# Designing a minibinder against a Bacillus phage protein

The target is a phage protein from Bacillus.

Target sequence: MDILGLDPRALATLGALEYTNRRNKLIEDSEKNIYECKEIKEILQSLPKEKQIEVLENQAHFEAVAKMIEQNNLILLEQMKALQLIQK

Starting binder: MSEEEKEEARELAELAKELAKRFGISKKNALQGVIELIKWMAAQEPPLISEEDAKEAIKIVEEEFKKD

All structures and binding outcomes here are computed predictions rather than measurements.

## Variant 1

Changing the binder's L to M at position 15, A to F at position 30 and G to W at position 33 gives far lower predicted affinity. Originally, L15 lies against target R9, A10 and T13, A30 meets target L17, and G33 grazes target A16, L17 and T20. No reliable complex emerges. The new rings may crowd the target helix, though no change is isolated. The starting design remains the reference, the best so far.

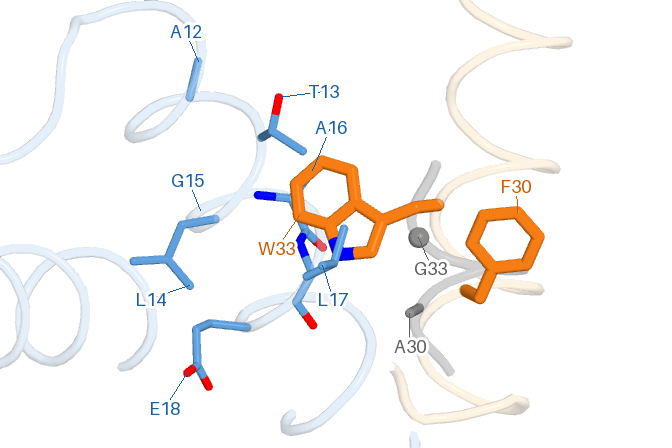
G to W at position 33 and A to F at position 30, overlaid on the earlier pose near target A16 and L17, with old side chains gray, new ones orange and target residues blue. The close-ups each come from a single predicted structure, whose polar contacts are dashed; a bond that most other predictions lack is treated as absent in the text.

## Variant 2

With E to Y at position 8, L to E at position 12 and L to I at position 19, the design is predicted to bind better. In the binder's first helix, Y8 keeps a backbone hydrogen bond to target R9 and adds packing against it. E12 retains contact with target T13, gaining a hydrogen bond to it and a salt bridge to R9. I19 reaches target L17 as well as T13 and L14, while binder R22 loses contact with target I75. Any of the three changes could contribute, and all enter the new reference.

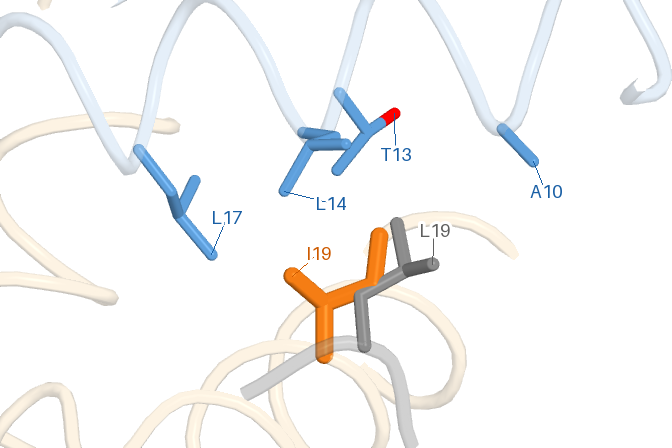
L to I at position 19, with target A10, T13, L14 and L17.

## Variant 3

F to M at position 23 is expected to enhance affinity. At this first-helix site, methionine keeps the ring's contacts with target L14 and Q71 and adds K67. Its flexible nonpolar chain may follow the surface more closely. M23 is carried forward.

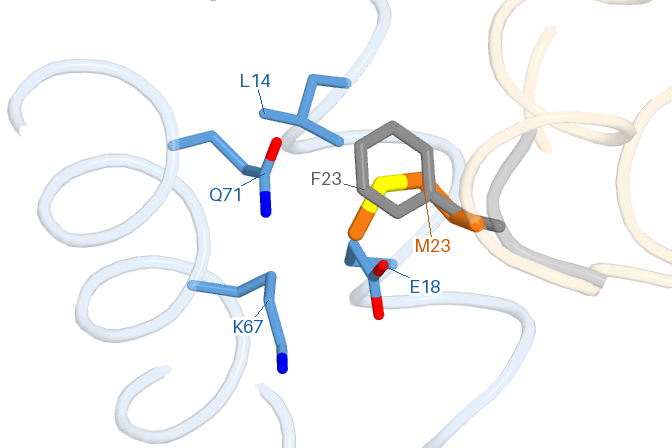
F to M at position 23, with target L14, K67 and Q71.

## Variant 4

A to M at position 30 ranks far worse than the reference. A30, in the binder's second helix, rests against target L17, and the variant cannot be placed with confidence. There is probably room for little more than a methyl group, so alanine stays.

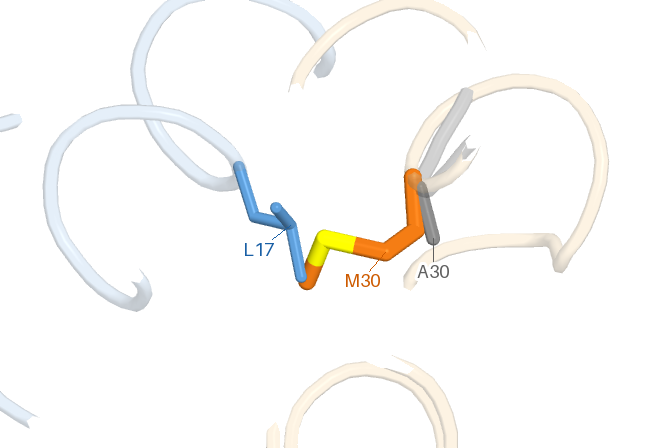
A to M at position 30, overlaid on the earlier pose beside target L17.

## Variant 5

Together, Y to D at position 8, I to D at position 19 and I to D at position 25 are predicted to diminish binding sharply. In the reference, Y8 meets target R9, I19 covers target T13, L14 and L17, and loop residue I25 touches target L17, E18 and N21. The variant has no dependable binding mode and is dropped. Burying carboxylates against leucines is a plausible cause.

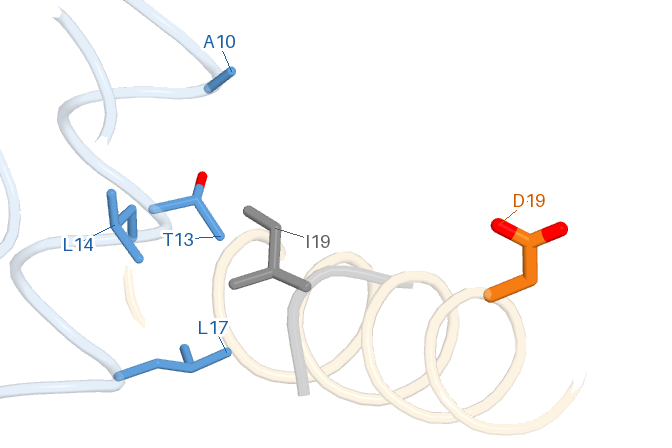
I to D at position 19, overlaid on the earlier pose near target T13, L14 and L17.

## Variant 6

After M to Y at position 23, predicted affinity is lower. Tyrosine still touches target L14 and Q71, even hydrogen bonding to Q71, but loses K67. Both aromatic residues tried here lack that contact, suggesting that fit matters more than the extra bond. M23 stays.

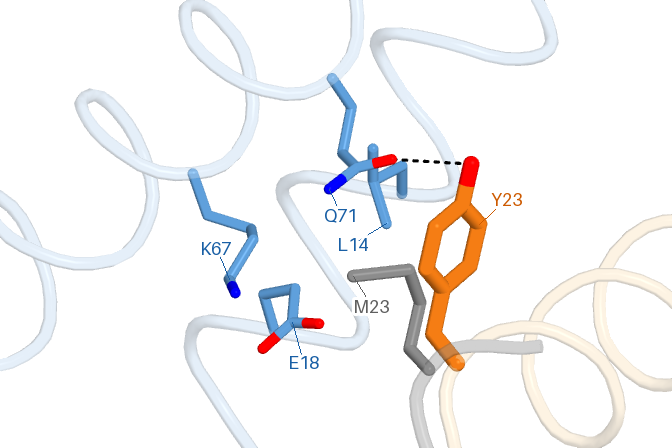
M to Y at position 23, with target L14, K67 and Q71.

## Variant 7

Combining A to I at position 16, N to Y at position 29 and V to I at position 34 ranks far worse. In the reference, A16 sits against target L17, V34 just brushes it, and N29 hydrogen bonds to target N21 and N24. Crowding or lost hydrogen bonds could be responsible, but no trustworthy complex is available to tell. None is kept.

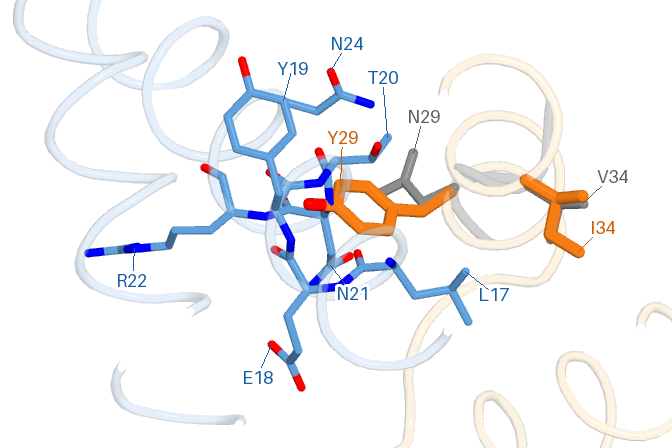
N to Y at position 29 and V to I at position 34, overlaid on the earlier pose near target L17, N21 and N24.

## Variant 8

R to N at position 22, I to T at position 25 and A to W at position 30 are expected to reduce affinity greatly. The reference residues hydrogen bond to target Q71 (R22) and enclose target L17 (I25 and A30). The variant's placement is uncertain. Given variant 4, tryptophan alone might explain this, although the other changes may contribute. The reference stands.

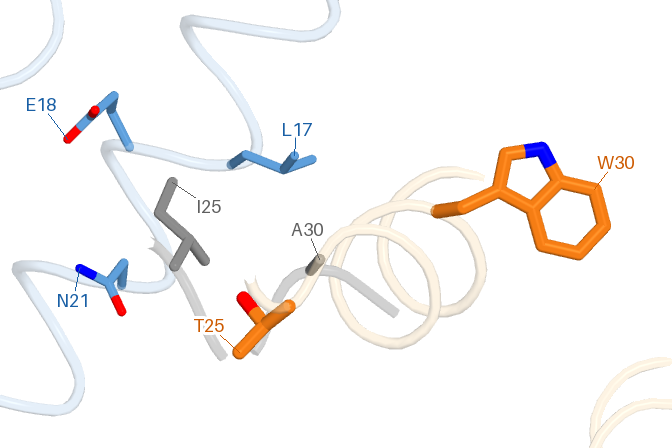
A to W at position 30 and I to T at position 25, overlaid on the earlier pose near target L17, E18 and N21.

## Variant 9

With Y to F at position 8, A to R at position 30 and E to D at position 36, the design is predicted to bind far worse. Reference E36, in the second helix, hydrogen bonds to target T20 and forms a salt bridge with target R23. Aspartate may fall short of these partners, and arginine may crowd target L17, but there is no convincing complex to confirm either. The changes are discarded.

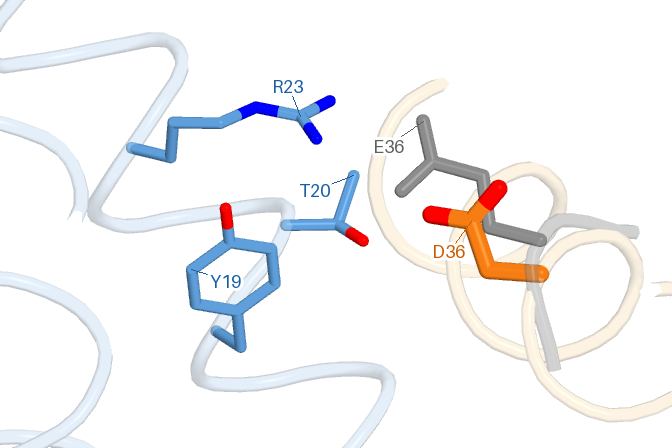
E to D at position 36, overlaid on the earlier pose near target T20 and R23.

## Variant 10

A to M at position 16 makes predicted affinity much lower, leaving no reliable binding mode. Like binder A30, A16 nestles against target L17. The two alanines seem to leave space for that leucine, which longer side chains would take away. A16 is retained.

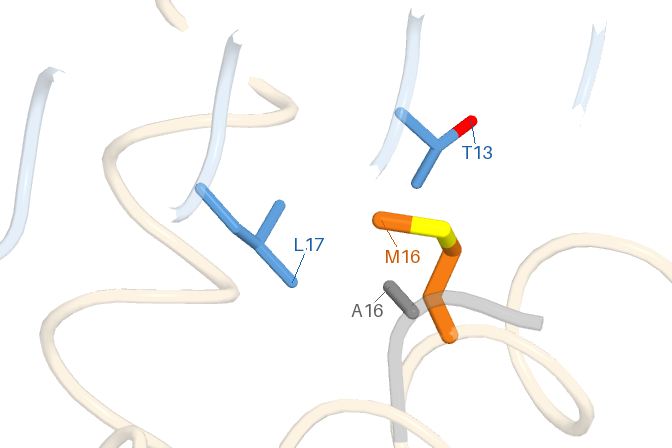
A to M at position 16, overlaid on the earlier pose near target T13 and L17.

## Variant 11

Reverting E to L at position 12 is predicted to diminish binding. Leucine only skims target R9 and T13, losing the salt bridge and hydrogen bond, and binder E36 also loses its hydrogen bond to target T20. This supports E12 as a contributor in variant 2, probably because its carboxylate suits both polar partners. It stays.

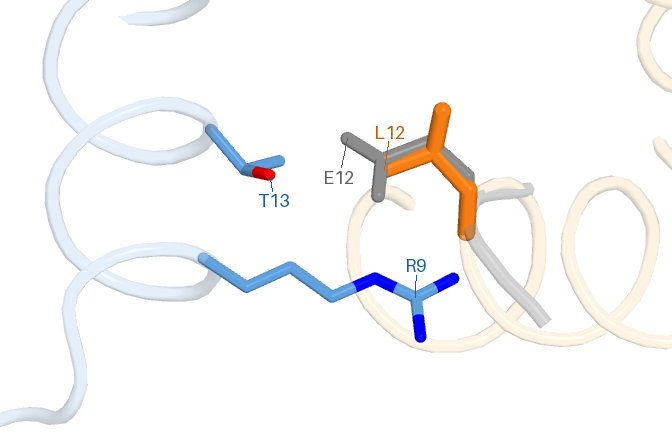
E to L at position 12, with target R9 and T13.

## Variant 12

Reverting Y to E at position 8 leaves predicted affinity about the same. Packing against target R9 disappears while the backbone hydrogen bond persists, so the ring appears to add little. The reference keeps Y8.

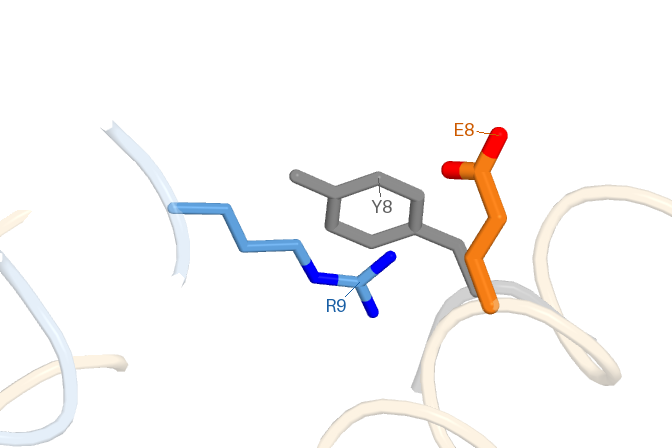
Y to E at position 8, with target R9.

## Variant 13

Q to T at position 32 ranks worse. Both residues touch target T20 from the second helix, but only glutamine hydrogen bonds to target N24. Threonine is presumably too short to reach, and Q32 remains.

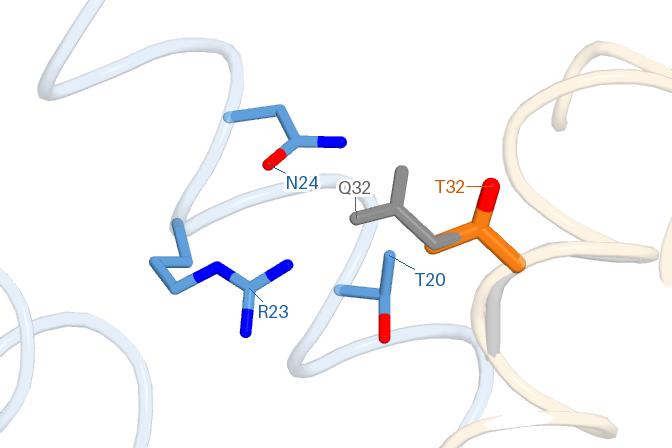
Q to T at position 32, with target T20 and N24.

## Variant 14

Y to F at position 8 has little effect on predicted binding and is not adopted. The packing and backbone hydrogen bond with target R9 both survive, suggesting that the hydroxyl is dispensable.

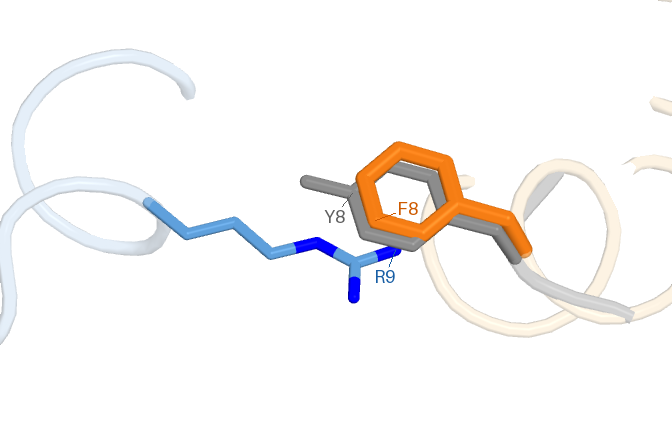
Y to F at position 8, with target R9.

## Variant 15

E to Q at position 11 ranks about level with the reference. A salt bridge from the first helix to target R9 becomes a hydrogen bond. A neutral partner may suffice because binder E12 already pairs with that arginine. E11 stays.

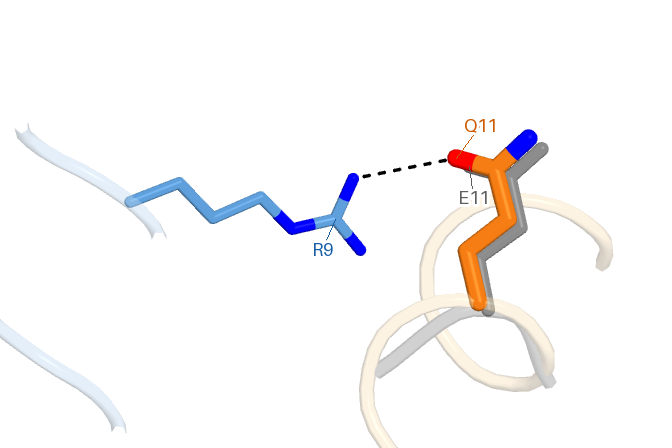
E to Q at position 11, with target R9.

## Variant 16

For L to M at position 15, predicted affinity is essentially unchanged. Methionine keeps contact with target R9 and trades T13 for A10, apparently an even exchange. This points to the changes at positions 30 and 33 as the likelier trouble in variant 1. L15 is retained.

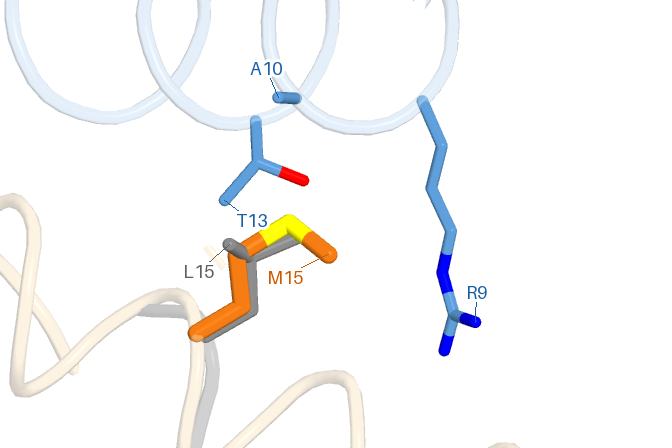
L to M at position 15, with target R9, A10 and T13.

## Variant 17

A to Y at position 20 is predicted to bind about equally well. Both residues make only glancing contact with target L17, so this first-helix site seems to accept bulk without profiting from it. The reference is unchanged.

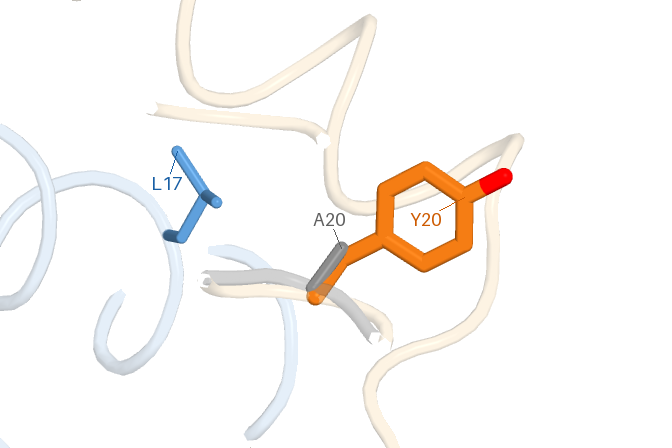
A to Y at position 20, with target L17.

## Variant 18

L to I at position 15, A to T at position 20 and A to P at position 30 rank far worse, with no credible complex. Positions 15 and 20 tolerate other substitutions, so suspicion falls on proline, which could distort the second helix where A30 meets target L17. Its effect is not isolated, and none of the changes is kept.

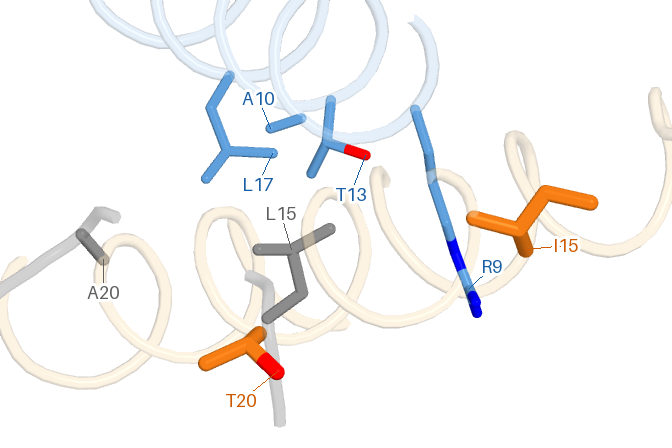
L to I at position 15 and A to T at position 20, overlaid on the earlier pose near target R9, T13 and L17.

## The final design and what the target wants

The best design is variant 3, which ranks far better than the start and has a confidently predicted interface. It carries Y8, E12, I19 and M23.

Final sequence: MSEEEKEYAREEAELAKEIAKRMGISKKNALQGVIELIKWMAAQEPPLISEEDAKEAIKIVEEEFKKD

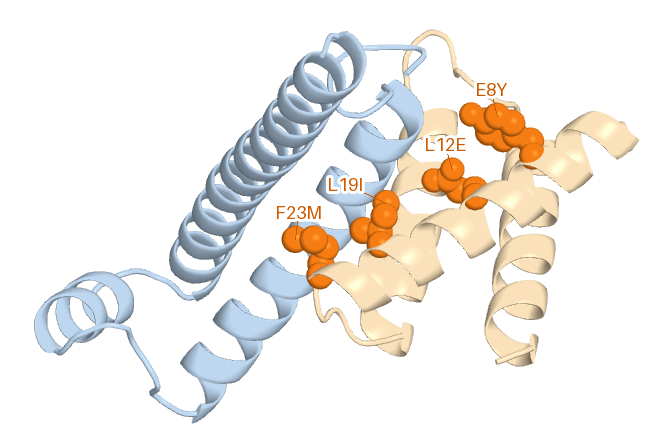
The final complex, with the target pale blue, the binder pale orange and side chains that differ from the start as orange spheres.

The predictions favor a snug nonpolar patch around target L14 and L17, made from small alanines at binder positions 16 and 30, aliphatic residues at 19 and 25, and flexible methionine at 23. Around it, they favor polar side chains with enough reach: glutamate at 12 for target R9 and T13, and glutamine at 32 for target N24. Binder N29 and E36 add modelled polar contacts, though neither is tested alone.

Binder positions 8, 11, 15 and 20 tolerate the single changes tried. The predictions argue against bulk at 16 or 30, aromatic rings at 23, leucine at 12 and a shorter side chain at 32. On the weaker evidence of combined changes, they also disfavor acids in the nonpolar patch and proline at 30.